Designing a minibinder against Cytophagia LolA

A surface that mixes greasy side chains with acidic ones poses a double problem: a binder must cover the nonpolar patches without stranding charges away from water or a partner. Such was the site on the cell envelope biogenesis protein LolA from Cytophagia. All structures and binding outcomes described here were computational predictions, and none was measured.

Target sequence: MKRILIVMFWMAASLVAVGQEQNPKAILDKMSSVYKAMPGYEIGFVQKILSESEVVDRLTGEASVSKDKFLIKFQAQHIYCNGTVLWTYLVESQELTITNFEPDEAVINPSNVYDIYKEGFTYAYKRQDNIKGELVHVVELTSTDDDSDFTNVIMYIGQKDSYLKAWDLIDYAGAKTAFEVSSFKPNVTFPPGFFEFDEEKNPVQYKEDLRN

Starting binder: KKKEKRREFFIEMLEVMERQFKRYIERIKKETKDGEELEKKIEKAKKDYKDNLRGLFFLFFFWGIFN

Computed backbone of the complex, before any changes:
């Protein structure tokens, strides 16, 4: 009787301790819903290139997103998408390529986020951490699909705002690509034409139009 | 089906970037007479191509997670 009560109490205390583990799917779902609720946003980011755990290069980029429209500037590469047309422009060579874009067929969309995680990944809550004075959840995605471009994704998600602060991509050779958000502007609206390439403002030396 | 469509688009974008790179290399070779200048331009173009491929990985990861 007394030993049974002590064991039941210990088991209850253990369940409380286990209950302090965060639910990684709920964290990811909340993050996704926060981004989906925005009319638009802008992100500055840095890609860190590592060699033996040391940063050996830093590449910078920006992304502007409004629903199915985006503009990404990464180094000297500019990618415009208005939801149906994609422009890939290289500033240095002044080359423009135009392709059709189909959001439902070509890229993962927000309505599929939970399906993507369930079908090709397992989830683990790793720890709490701190990035630039902000508390983050550290969530690991492990690919169960041998066809994936990476084996693990480590995501660093703000506990207060659910914003993605950083992420690491790990390939099959164990090589790590680290990304860090350098700036974030939530709830942005964009003028007409922002997500379309303008040939009058950008010199084009070669143009390839693949929209047949 | 969804996974195969995403892979097909990713491969298409890789092919676009490769064609752009090859055309740029050919232009550099045609327009650059000095061997040292040519070598520097080729090396920069190769680095830019590698960096552009890295940007493509950001596009597919970020878009897939948030959109």

The 67-residue binder had two helices and a tail rich in aromatic residues. Its first helix offered arginines to the target's Glu95 and Glu208, while the end of the second helix and the tail lay against largely nonpolar residues. Each variant was made from the best design so far, called the template.

Leucine in place of Phe9, in the first helix, was expected to help. The phenylalanine had rested against the target's Leu86, Phe101 and Val107, whereas leucine only grazed Thr99 and Phe101. The binder shifted, bringing its Glu12, Asp51 and Asn52 against the target's Leu210, Gln75 and Leu90, although its Arg27 lost a salt bridge to Glu95. The smaller side chain may have let the whole binder settle more favorably. This variant became the template.

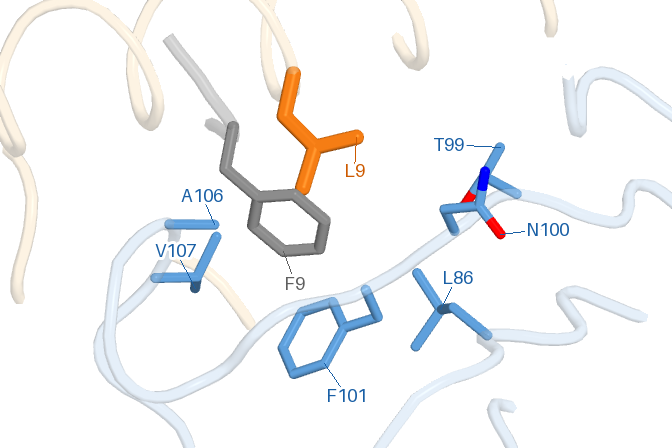
Leucine (orange) in place of Phe9 (gray), with target residues including Leu86, Thr99, Phe101 and Val107 in blue. Each close-up shows one of several predicted models, with close polar atoms joined by dashes; some don't hold up in repeat predictions, and the text doesn't count them.

Leucine in place of Arg54, valine in place of Phe61 and glutamine in place of Asn67 were together expected to hurt badly. On the second helix, Arg54 had leaned on the target's Ile49 and Leu59, but leucine scarcely reached Gln47. In the tail, valine lost the contact with the target's Leu169, and glutamine found no lasting partner. Thinner packing probably contributed, though this variant could not apportion the blame.

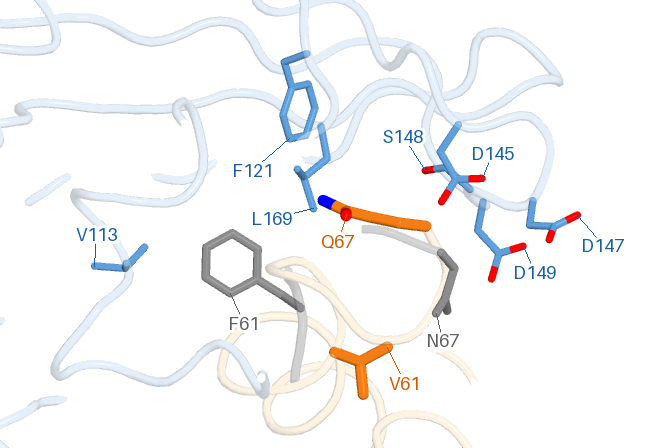
Glutamine in place of Asn67 and valine in place of Phe61, with target residues including Asp145, Asp147 and Leu169.

With histidine in place of Arg19, leucine in place of Arg27 and asparagine in place of Asp51, the predicted effect was strongly negative. Histidine made a hydrogen bond to the target's Glu208 where arginine had made a salt bridge, and leucine gave up a hydrogen bond to the backbone of the target's Ser93. Asparagine stayed on the target's Leu59 but exchanged Gln75 for Ile49, and the binder adopted a different pose. Removing two positive charges near acidic residues plausibly loosened the first helix.

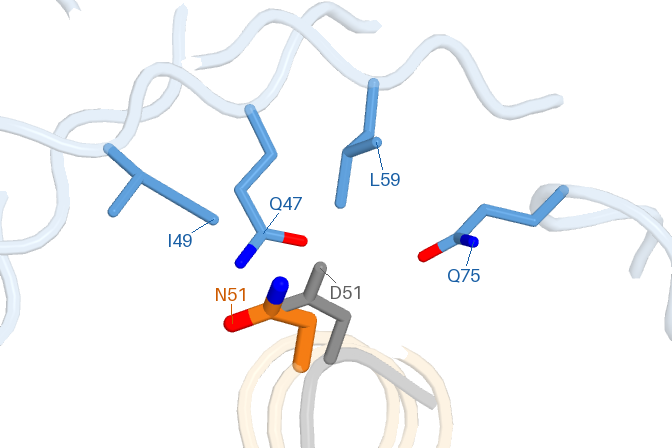
Asparagine in place of Asp51, with the target's Gln47, Ile49, Leu59 and Gln75 and the old binder overlaid on the new pose.

Isoleucine in place of Arg6 was expected to reduce affinity sharply. Arginine had lain against the target's Ala106 and Val107, while isoleucine merely brushed Val107. The binder moved, and its Lys3 lost a salt bridge to the target's Asp147. Arginine's long, flexible stem can serve as a packing surface, and a shorter, branched residue apparently could not replace it.

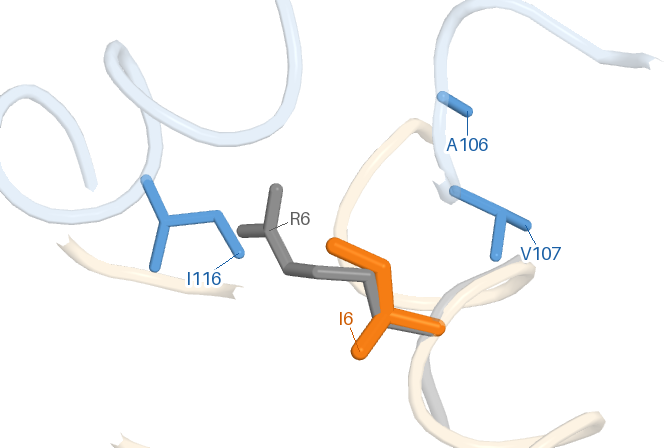
Isoleucine in place of Arg6, with the target's Ala106, Val107 and Ile116 and the old binder overlaid on the new pose.

Valine in place of Phe60, late in the second helix, had a strongly negative predicted effect. The ring had touched the target's Val107, but valine made no stable contact, and the binder's Phe62 also came away from the target's Ile108. Both side chains are nonpolar, so size or shape seemed to matter here.

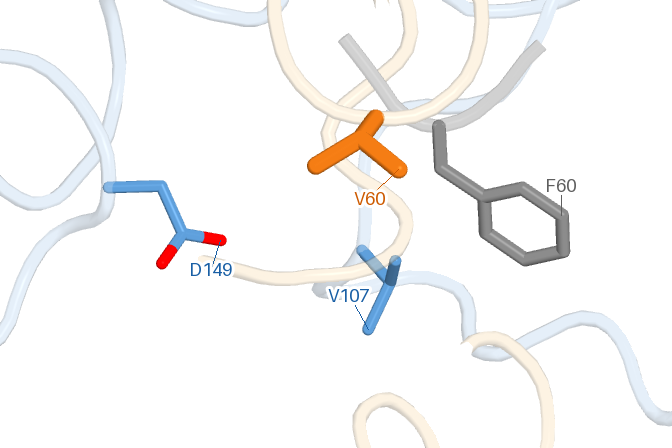
Valine in place of Phe60, with the target's Val107 and Asp149.

Threonine in place of Val16, lysine in place of Arg19 and asparagine in place of Gln20 were jointly expected to hurt severely. In the template, Val16 had sat on the target's Thr97, Gln20 had hydrogen-bonded to that threonine, and Arg19 had paired with the target's Glu208. The variant could not be placed reliably, so its contacts were unknown. These chemically modest swaps may together have disturbed a patch that depended on exact reach.

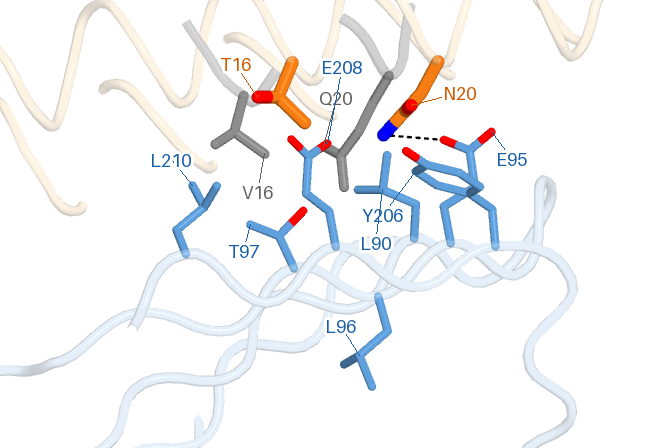
Asparagine in place of Gln20 and threonine in place of Val16, with target residues including Leu90, Glu95 and Thr97.

For valine in place of Phe61, leucine in place of Ile65 and tyrosine in place of Asn67, all in the tail, the predicted effect was negative. Valine lost the target's Leu169, and leucine kept the target's Phe121 and Phe150 but lost Val153. Tyrosine settled against the target's Asp149, which apparently did not compensate.

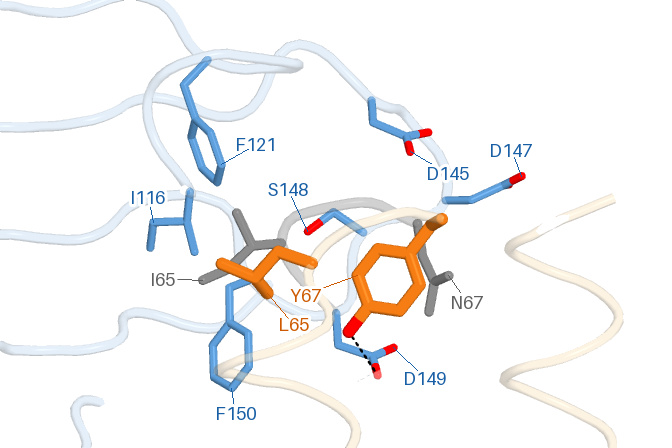
Leucine in place of Ile65 and tyrosine in place of Asn67, with target residues including Phe121, Asp149 and Phe150.

On its own, valine in place of Phe61 was expected to reduce affinity. Packing against the target's Leu169 gave way to glancing contacts with Asp149 and Phe150, and the binder's neighboring Phe62 left the target's Ile108. This suggested that the large ring helped seat the tail, and that its removal had contributed to both earlier results involving this swap.

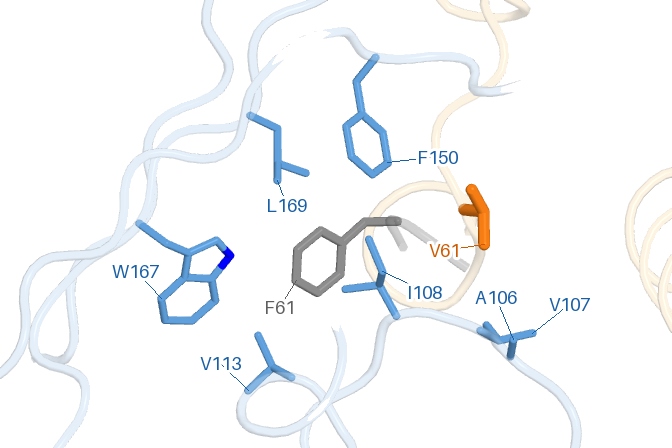
Valine in place of Phe61, with target residues including Ile108, Phe150, Trp167 and Leu169.

Isoleucine in place of Arg54 was expected to hurt greatly. The side chain left the target's Ile49 and Leu59 for Phe74 as the binder shifted. A new nonpolar contact was thus no guarantee of improvement. A shorter, branched, uncharged side chain may have fitted this position less comfortably than flexible arginine.

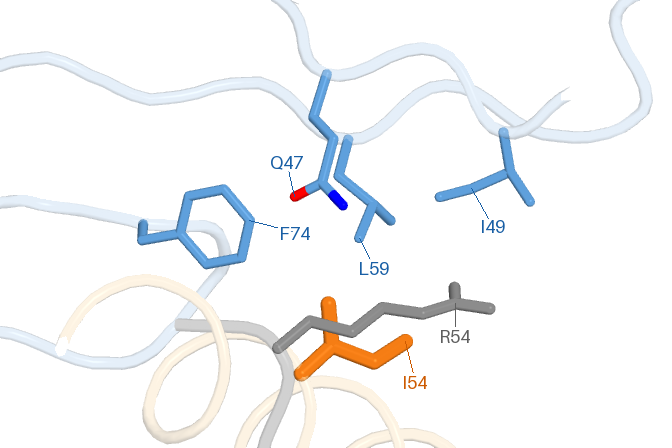
Isoleucine in place of Arg54, with the target's Gln47, Ile49, Leu59 and Phe74.

For leucine in place of Phe66, the predicted effect was negative. The ring had nestled among the target's Ile108, Ile116 and Phe121, whereas leucine held no persistent contact. The binder's Lys3 also lost a salt bridge to the target's Asp145. The tail probably needed the broader aromatic surface to hold this nonpolar patch.

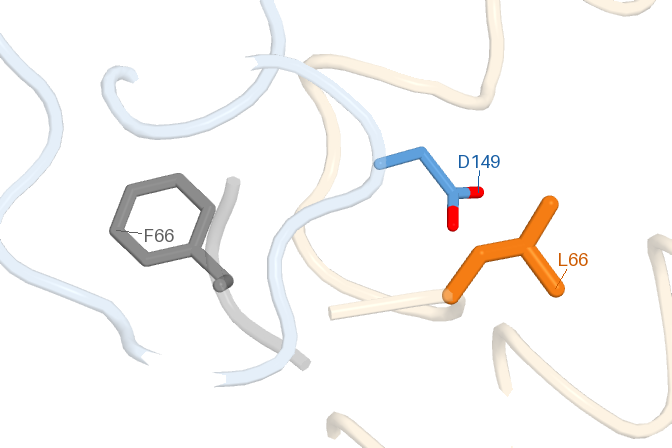
Leucine in place of Phe66, with the target's Asp149 and the old binder overlaid on the new pose.

Tyrosine in place of Glu12 was expected to reduce affinity greatly. It preserved the contact with the target's Leu210 and added Thr99. Farther away, the binder's Phe62 and Trp63 lost the target's Ile108 and Val107, while other contacts formed. These mixed changes did not explain so large a penalty.

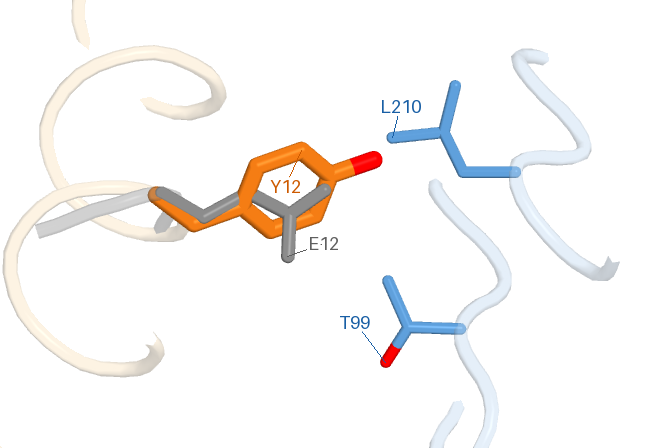
Tyrosine in place of Glu12, with the target's Thr99 and Leu210.

Threonine in place of Lys47, combined with methionine in place of both Leu56 and Phe66, had a strongly negative predicted effect. The salt bridge from Lys47 to the target's Asp57 vanished, position 56 still touched the target only lightly, and Met66 lost the ring's nonpolar partners. That last change echoed leucine at the same position, although the cost of each swap remained unresolved.

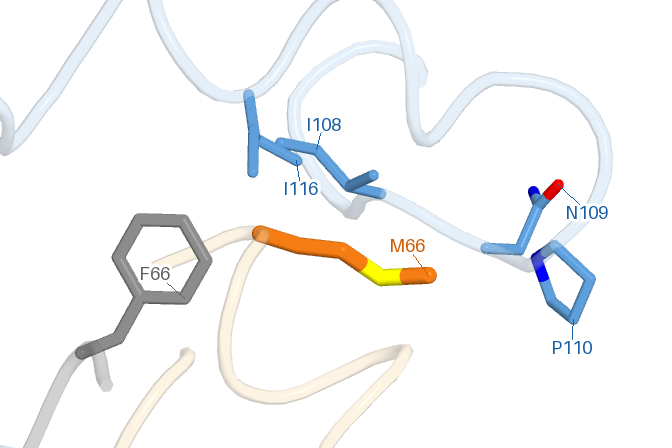
Methionine in place of Phe66, with the target's Ile108, Asn109, Pro110 and Ile116 and the old binder overlaid on the new pose.

Arginine in place of Glu12, isoleucine in place of Lys44 and tyrosine in place of Leu59 were together expected to enhance affinity. Arginine stayed against the target's Leu210 and added a hydrogen bond to its backbone. Tyrosine retained leucine's partners on the target, Phe70 and Ile79, and extended to Ile72, Leu86 and Val107. Isoleucine lost only a faint contact with the target's Glu92. Fuller packing and the new hydrogen bond may have outweighed the salt bridges lost as the binder shifted, but no swap was tested alone. All three were carried into the new template.

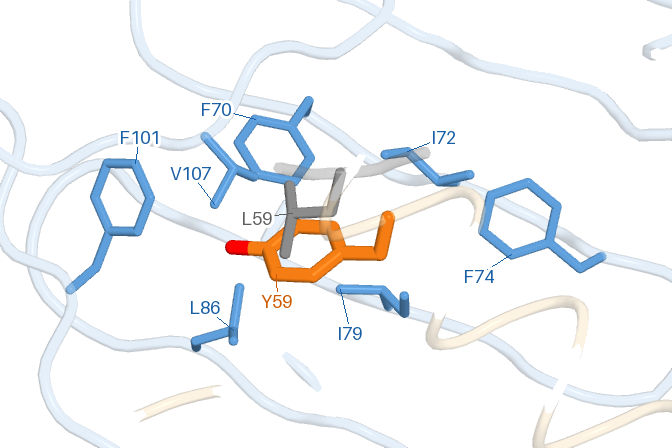
Tyrosine in place of Leu59, with target residues including Phe70, Ile72, Ile79, Leu86 and Val107.

On this template, leucine in place of Arg54 was expected to hurt badly. Arginine had by now formed a salt bridge with the target's Asp57, and leucine replaced it with packing on the target's Leu59. The binder's Asp48 also sat near the like-charged Glu92 of the target. Since isoleucine had fared poorly too, the position seemed to favor arginine's length, its charge, or both.

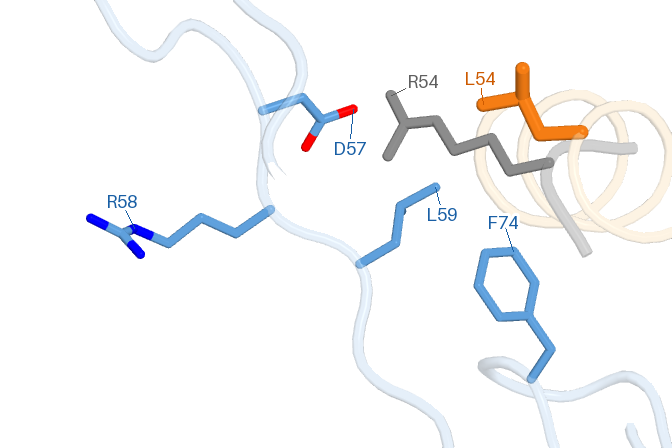
Leucine in place of Arg54, with the target's Asp57, Arg58, Leu59 and Phe74.

With alanine in place of Lys3, isoleucine in place of Arg6 and lysine in place of Ile44, the predicted effect was strongly negative. Lys3 and Arg6 had both formed salt bridges with the target's Asp149, and neither replacement kept a lasting contact. The binder's Lys5 also lost the target's Glu105. Lys44 paired with the target's Glu92, but that apparently could not offset releasing the start of the first helix.

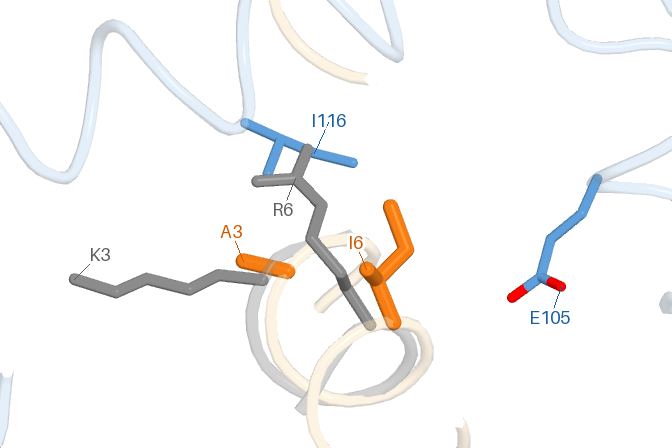
Alanine in place of Lys3 and isoleucine in place of Arg6, with the target's Glu105 and Ile116 and the old binder overlaid on the new pose.

The best design overall differed from the start by Leu9, Arg12, Ile44 and Tyr59. Together these swaps were expected to help greatly, and the interface was modelled with confidence.

Final binder: KKKEKRRELFIRMLEVMERQFKRYIERIKKETKDGEELEKKIEIAKKDYKDNLRGLFFYFFFWGIFN

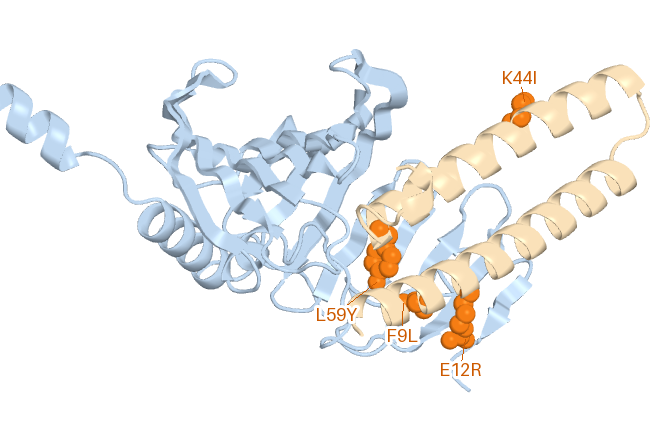
The whole final complex, with the target pale blue, the binder pale orange and side chains that differ from the start as orange spheres.

For this target, the predictions favored long, positively charged side chains facing its acidic residues: binder Lys3 and Arg6 at Asp149, Lys5 at Glu105, Arg19 at Glu208, Arg23 at Glu95 and Glu208, and Arg54 at Asp57. They also favored keeping Val16 and Gln20 over the target's Thr97, with Arg12 and Arg27 hydrogen-bonding to the target's backbone at Leu210 and Ser93. Among these choices, only Arg6 and Arg54 were supported by single swaps.

On the target's nonpolar surface, the predictions favored phenylalanine at binder positions 60, 61 and 66, although the latter two showed no steady contact in the final pose, and Tyr59 as part of a combined change. Bulk was not always preferred, since position 9 did better with leucine and position 12 did far worse with tyrosine. The changes most consistently disfavored were trading interface arginines for shorter nonpolar residues and shrinking the aromatic side chains in and beside the tail.